User: What surface of the target does this minibinder cover? The target is an AtuA-like ferredoxin-fold domain-containing protein from Adineta steineri.

Target sequence: MNFRQLAKGHKFGPTIKVPVDTVILGRSGDKGGNVNLGLFVHEADEYEWFRSYFTRERLQQLIGDDWKKSYFIERVEMPHIYAIHYVVYGILGRGVSSSIILDNLGKGFADYIRSKYIDIPEKFVRRYDGKTYDN

Starting binder: MEVKFDNEEELKKKSPEVYDKLRKLLEKIVKDNYPDDLEVIEGVLDIVGNLISSMKTNPEKAEKAIDEIEEVLKNNPKREVFKILR

Here is the predicted structure of the unmutated complex.
């Protein structure tokens, strides 16, 4: 509580570190050597935070040590449906010498990203502690 | 309501005419869909991802896909079509 207040005062309020999937939905697929990742949220105010937070650089940071300089991200915002689409070029590269992670990254990439911990505004997290969504 | 590409100029370089078709199709798709049906949104995202990825790698193939999707939408105006097109 107090530490969180001391750390940040953001325009979306205080945050807590939780998995991406706490608030953000997503699906992924593969096409050639690339991953298609679609992320979306339920509400307009969540989207305003989401678009400001989930930049190409943020996605690269979440990929972390699995990122290589040859990879490239294209990012497309679709505000009307509260969604952002990413294409991560090259991440499924040759694949033939890959670990089990590379074999599953195409379809499993959304789950891989959505399991990462990020700073989500507490007010959005609270919406999903139970069944009912607040306005 | 806009579709906003972070890398617009890079996509345009490959084929400006196909890029314009892509942009118009995506804007129509997102404009006509409200995020109140998760299966529809998932279908839209699958189509968007395939088109964007194709545009970068093979604009001619992307143009064919755009034309095919436009034909399907013309003949199936209800948004539930996106549950099938996946």
């Amino acid at each position: 509580m107090n530490f969180r207040q001391l750390a940040k005062g953001h325009k979306f309020g205080p945050t807590i570190k939780v998995p991406v999937d706490t608030v953000i939905l997503g699906r992924s697929g593969d096409k050639g050597g690339n991953v298609n990742l679609g992320l979306f949220v339920h509400e307009a105010d969540e989207y305003e935070w989401f678009r400001s937070y989930f930049t190409r650089e943020r996605l690269q940071q979440l990929i972390g040590d699995d990122w290589k300089k040859s990879y490239f991200i294209e990012r497309v915002e679709m505000p009307h449906i509260y969604a952002i689409h990413y294409v991560v070029y090259g991440i499924l590269g040759r694949g033939v010498s890959s670990s089990i992670i590379l074999d599953n990254l195409g379809k499993g990439f959304a789950d891989y990203i959505r399991s990462k911990y990020i700073d989500i505004p507490e007010k959005f997290v609270r919406r999903y502690d139970g069944k009912t969504y607040d306005n | 309501m806009e579709v906003k590409f972070d890398n617009e100029e890079e996509l345009k370089k490959k084929s400006p005419e196909v890029y314009d078709k892509l942009r118009k199709l995506l804007e129509k798709i997102v404009k006509d869909n409200y995020p109140d049906d998760l299966e529809v949104i998932e279908g839209v995202l699958d189509i968007v991802g395939n088109l964007i990825s194709s545009m970068k790698t093979n604009p001619e193939k992307a143009e064919k896909a755009i034309d095919e999707i436009e034909e399907v939408l013309k003949n199936n105006p209800k948004r539930e079509v996106f549950k099938i097109l996946r």

Reply: It covers a sheet whose strands expose the target's hydrophobic F40, V76, M78 and V87, bordered by charged R27, E74 and R75. The binder lays its third helix across this face and runs its N-terminal loop along the R75 strand. All structures and binding outcomes here are computational estimates, and none has been measured.

User: The first round substitutes D6E and V30A in the binder. What happens?

Reply: Predicted affinity falls sharply. The longer E6 keeps the salt bridges to the target's R56 and R75 but fits less closely against R56. In helix 2, A30 gives up valine's contact with the target's M78 and I81, forming a backbone hydrogen bond to H80 instead. Neither substitution is isolated.

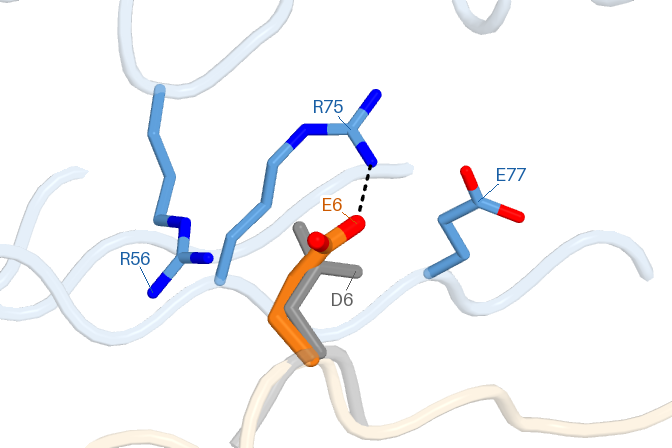
D6E near target R56, R75 and E77, with the old side chain gray, the new one orange and target residues blue. In every panel, a dashed line is a polar contact in that particular model; the text follows the consensus of the predictions, so the two can differ.

User: What about D6N with K56E?

Reply: That is a large predicted loss. Neutral N6 retains backbone pairing with the target's R75 but forfeits the salt bridges. In helix 3, the binder's reversed charge at 56 ends its salt bridge with the target's E74. Lost charge pairing is a plausible cause.

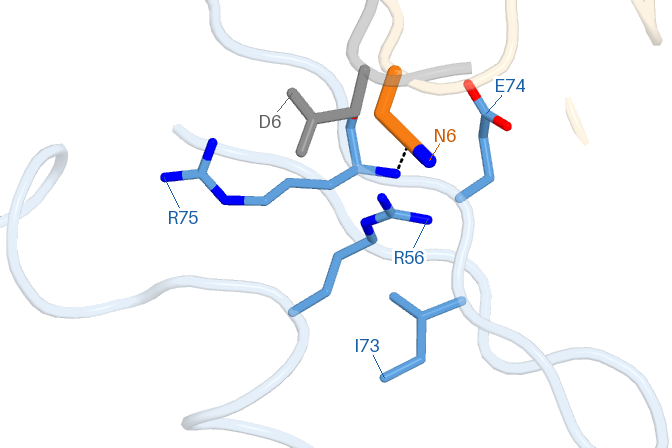
D6N with target R56, I73, E74 and R75.

User: And I41L with E42D, in helix 3?

Reply: The pair comes out behind in the prediction. L41 still touches the target's F40 and I81. The shorter D42 keeps the salt bridge to R27 but no longer reaches F40, so reduced coverage may contribute.

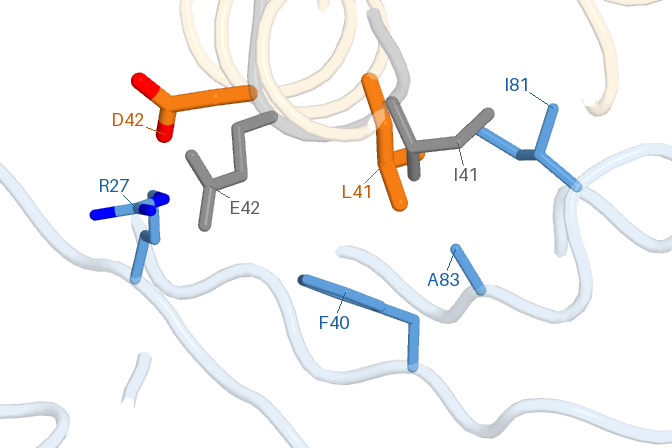
I41L and E42D with target R27, F40 and I81.

User: How do K4L and L11H fare?

Reply: They are predicted to impair binding severely, and the binder cannot be placed reliably. Previously, its K4 paired backbones with the target's E77, while L11 in helix 1 rested against E74. There are no trustworthy new contacts to compare.

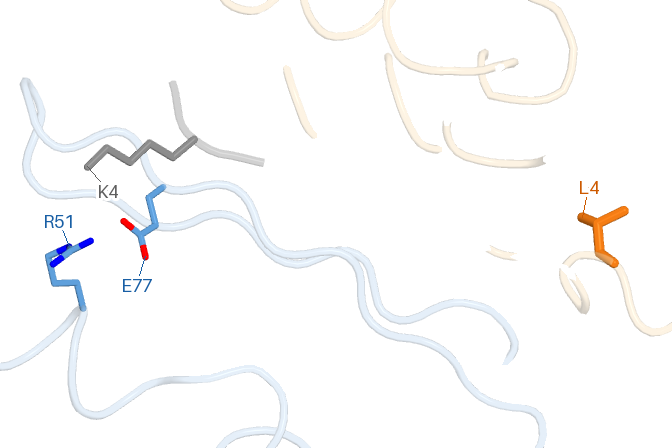
K4L, overlaid on the earlier pose, with target R51 and E77.

User: Suppose those positions take K4E and L11Y?

Reply: Again the predicted loss is large, with an uncertain pose. An acid at binder position 4 could repel the target's E77. Both rounds also replace L11 with a polar ring, which might disturb the binder's own packing.

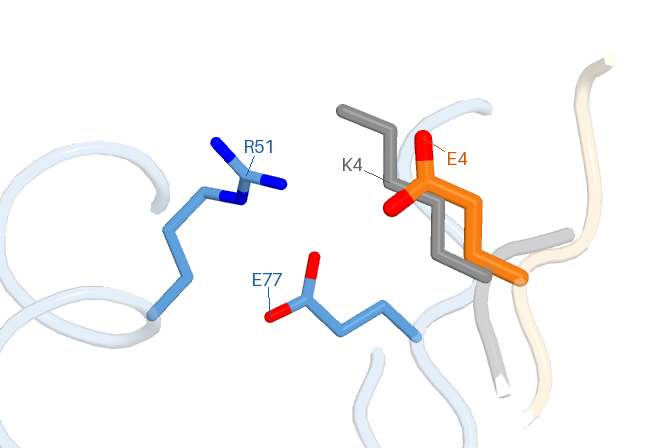
K4E with target R51 and E77.

User: What do P35I and I52F do?

Reply: Predicted affinity drops steeply, and no dependable binding arrangement emerges. The binder's loop residue P35 had touched the target's I81 and Y82, and I52 in helix 3 sat against V76 and V87. Phenylalanine may be too bulky there, though the loop substitution could also be responsible.

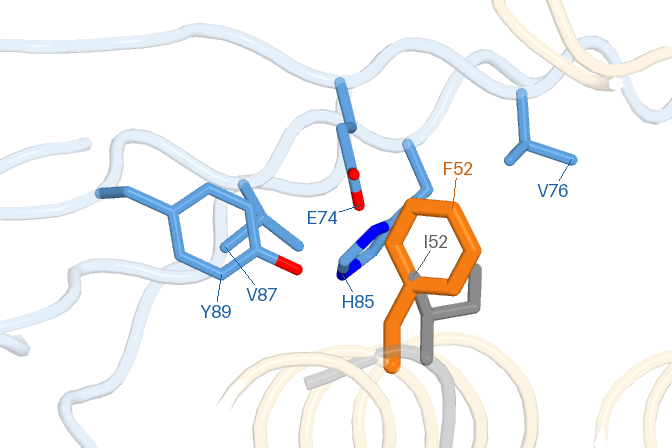
I52F with target E74, V76, H85, V87 and Y89.

User: How about M1T and V3K at the N terminus?

Reply: This variant comes out far behind in the prediction, its placement unresolved. The binder's M1 had leaned on the target's P79, and V3 grazed V76 through M78. Swapping both for polar side chains may loosen this end.

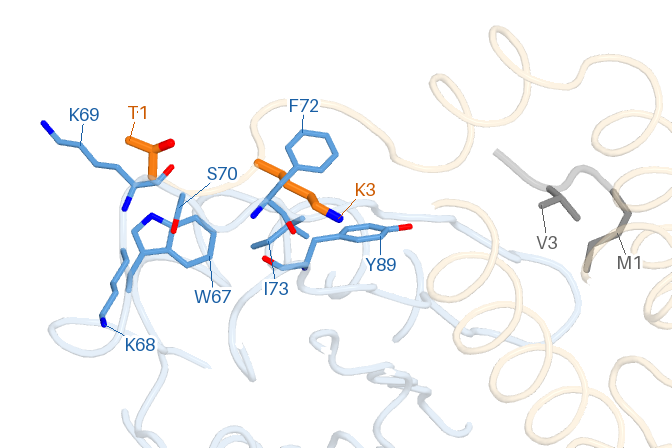
V3K and M1T, overlaid on the earlier pose, with target W67, K68, K69, S70 and F72.

User: What comes of N7Q and L45F?

Reply: They bring a predicted gain and become the running best. In helix 3, L45 covered the target's G38 and F40, whereas F45 also reaches R27, M78, A83 and H85. Glycine's missing side chain probably leaves room for the ring. The binder's longer Q7 stays against the target's E74 and adds hydrogen bonds to the backbone of I73 and R75. Either substitution could supply the gain.

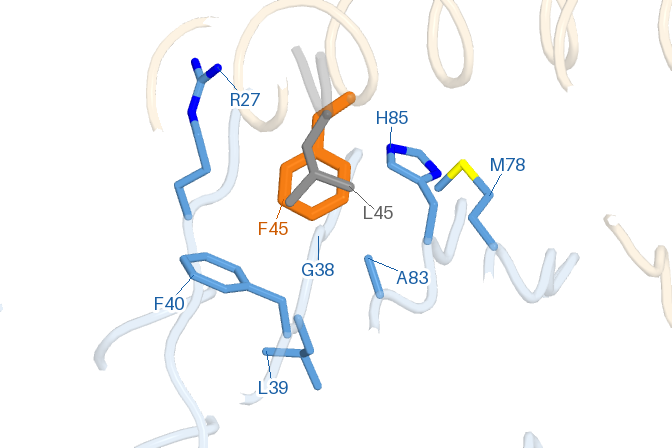
L45F with target R27, G38, F40, M78, A83 and H85.

User: On that design, what about K4I and P35K?

Reply: Predicted affinity rises, so both join the running best. I4 preserves the backbone pairing with the target's E77, and K35 touches I81 and Y82 as proline did. These unchanged contacts don't explain the gain, although isoleucine's branched side chain generally suits an extended backbone.

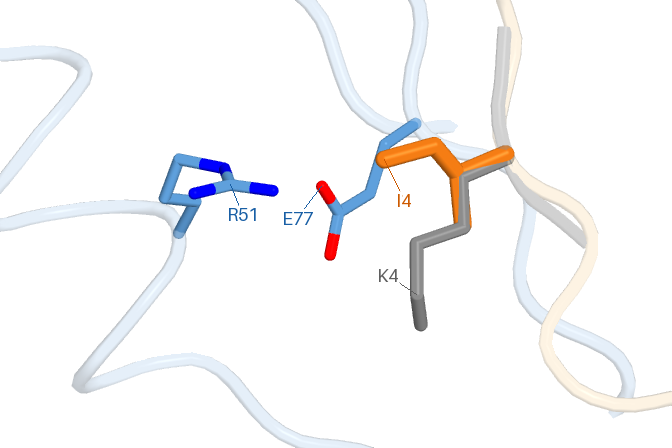
K4I with target R51 and E77.

User: And E2W with S54G?

Reply: A large predicted loss follows. Where E2 only brushed the target, W2 lies against its H80, but the binder's M1 leaves P79 and V30 leaves H80. G54 loses serine's faint contact with the target's K31. Tryptophan may displace its neighbors, or glycine may weaken helix 3.

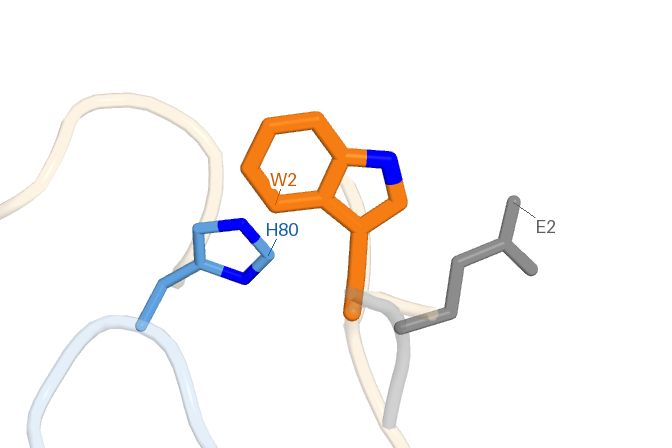
E2W with target H80.

User: What happens with V30T and F45Y?

Reply: Binding is predicted to suffer badly. Y45 hydrogen-bonds to the backbone of the target's R27 but loses phenylalanine's contacts with F40, M78 and A83. T30 keeps M78 and I81 while losing H80. The tyrosine hydroxyl may pull the ring off its hydrophobic seat, though it is not tested alone.

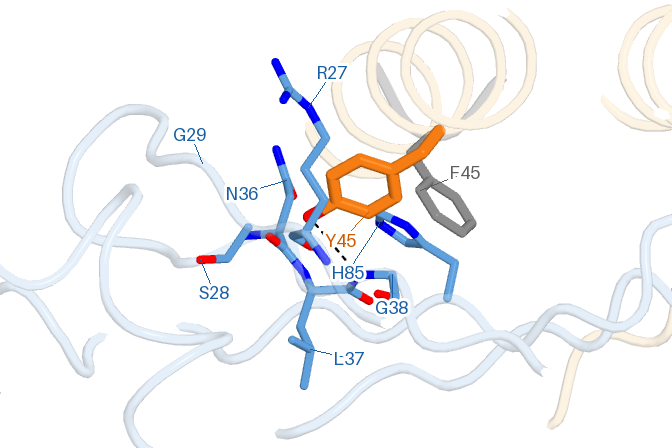
F45Y with target R27, N36, G38 and H85.

User: How does M1F with V3H turn out?

Reply: It falls far behind in the prediction, without a credible pose. In the running best, the binder's M1 touches the target's P79 and hydrogen-bonds through the backbone to H80, while V3 meets M78. Rings may fit this stretch poorly.

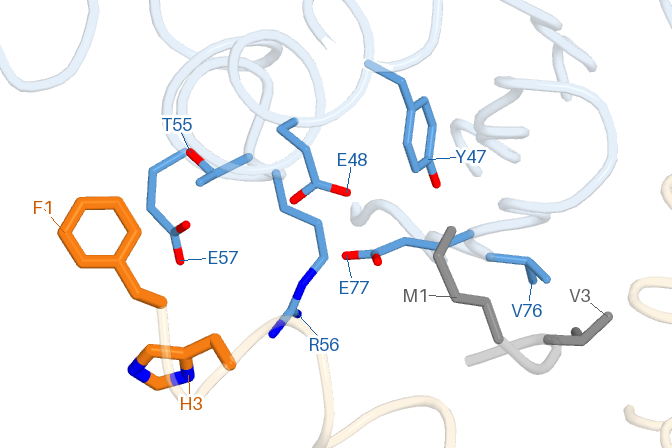
M1F and V3H, overlaid on the earlier pose, with target Y47, E48, R56, V76 and E77.

User: And V3W with N50D?

Reply: Predicted affinity plunges, and the pose is again doubtful. Tryptophan replaces the small valine beside the target's M78, while D50 adds charge to helix 3 where asparagine only skimmed the target's K31 and N36. Every V3 replacement so far accompanies a lost pose, suggesting valine matters, but each has a partner substitution.

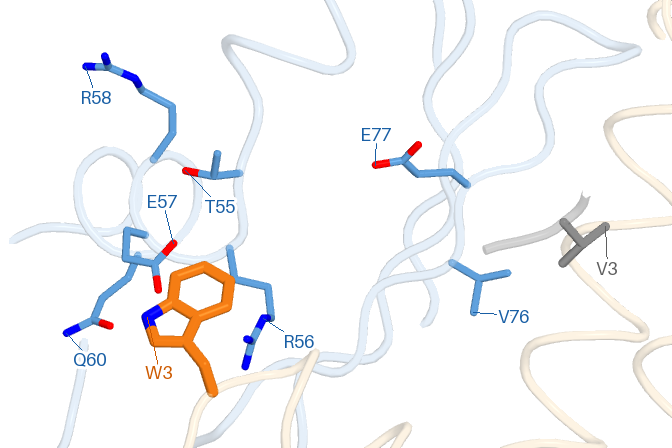
V3W, overlaid on the earlier pose, with target T55, R56, V76 and E77.

User: What about K35G and S53G?

Reply: The predicted loss is large. G35 has no side chain to maintain contact with the target's I81 and Y82. G53 grazes only Y89, whereas serine also brushed N34, N36 and V87. Added flexibility in the loop and helix 3 may compound the lost contact.

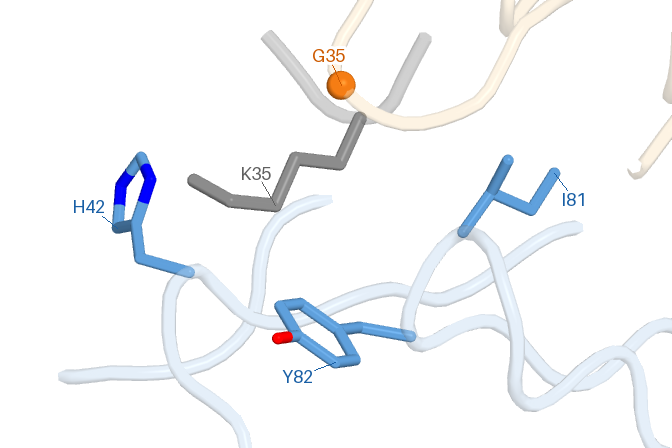
K35G with target H42, I81 and Y82.

User: What do S53T and K56R give?

Reply: They are predicted to improve binding, and the running best takes both. T53 keeps serine's light contacts. The binder's K56 touches only the target's Y89 in the preceding design, while arginine also reaches F72 and forms a salt bridge with E74. Its reach and broad charged group make it the likelier contributor.

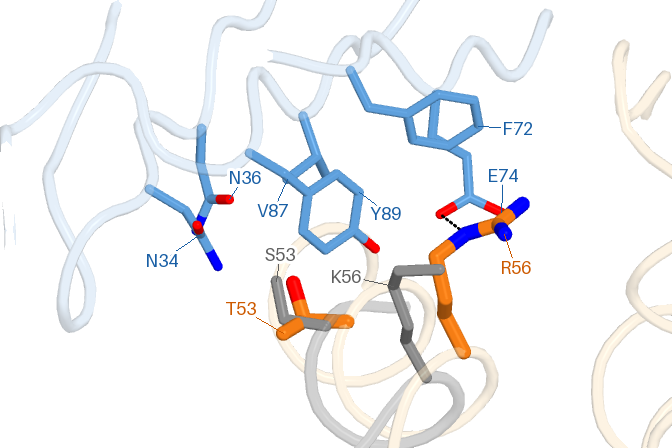
K56R and S53T with target N36, F72, E74, V87 and Y89.

User: What if D6E and V30A are made on this running best?

Reply: Predicted affinity is essentially unchanged, so neither is kept. E6 retains aspartate's salt bridges and close fit with the target's R56 and R75. A30 loses H80 but now holds M78 and I81. That preserved contact may explain the contrast with the first round: a substitution's cost can depend on the surrounding design.

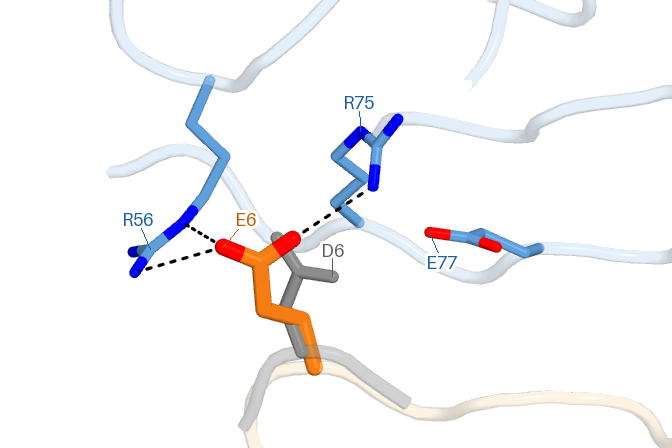
D6E with target R56, R75 and E77.

User: And M1P with K31G?

Reply: The prediction comes out about level, and the running best stays. P1 keeps methionine's contact with the target's P79 and the backbone hydrogen bond to H80. In helix 2, G31 only skims H80, as lysine did.

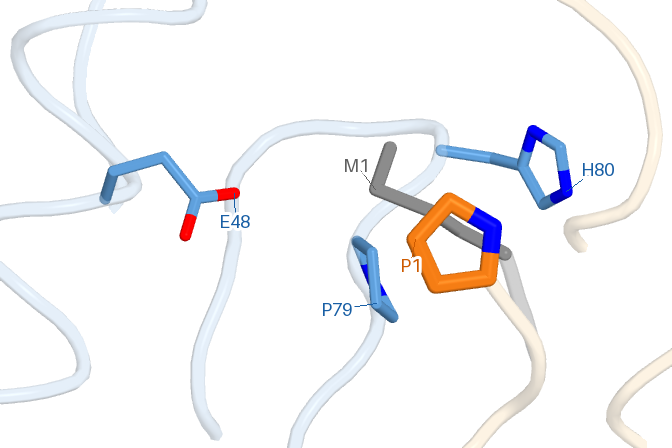
M1P with target E48, P79 and H80.

User: Which design is best overall, and what does this target want?

Reply: The best carries K4I, N7Q, P35K, L45F, S53T and K56R. It has a confidently modelled interface and a large predicted gain over the start.

Final binder: MEVIFDQEEELKKKSPEVYDKLRKLLEKIVKDNYKDDLEVIEGVFDIVGNLITSMRTNPEKAEKAIDEIEEVLKNNPKREVFKILR

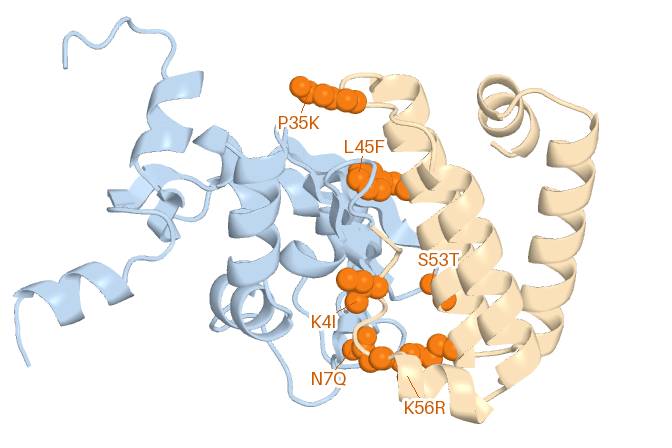
The final complex, with the target pale blue, the binder pale orange and side chains that differ from the start as orange spheres.

The predictions favor a hydrophobic face on helix 3: phenylalanine at binder position 45 over the target's G38, F40 and M78, supported by the binder's L38, I41, V48 and I52. Around it, they favor complementary charges, with an acid at 6 for the target's R56 and R75, glutamate at 42 for R27, and arginine at 56 for E74.

Along the target's R75 strand, they favor backbone pairing, with isoleucine at binder position 4 and glutamine at 7. Lysine at 35 suits the edge near the target's Y82.

They disfavor replacing the binder's V3 or L11, removing the charge at 6, reversing it at 56, tyrosine at 45, rings at 2 or 52, and glycine at 35, 53 or 54. Because the substitutions come in pairs, each single-position preference remains an inference.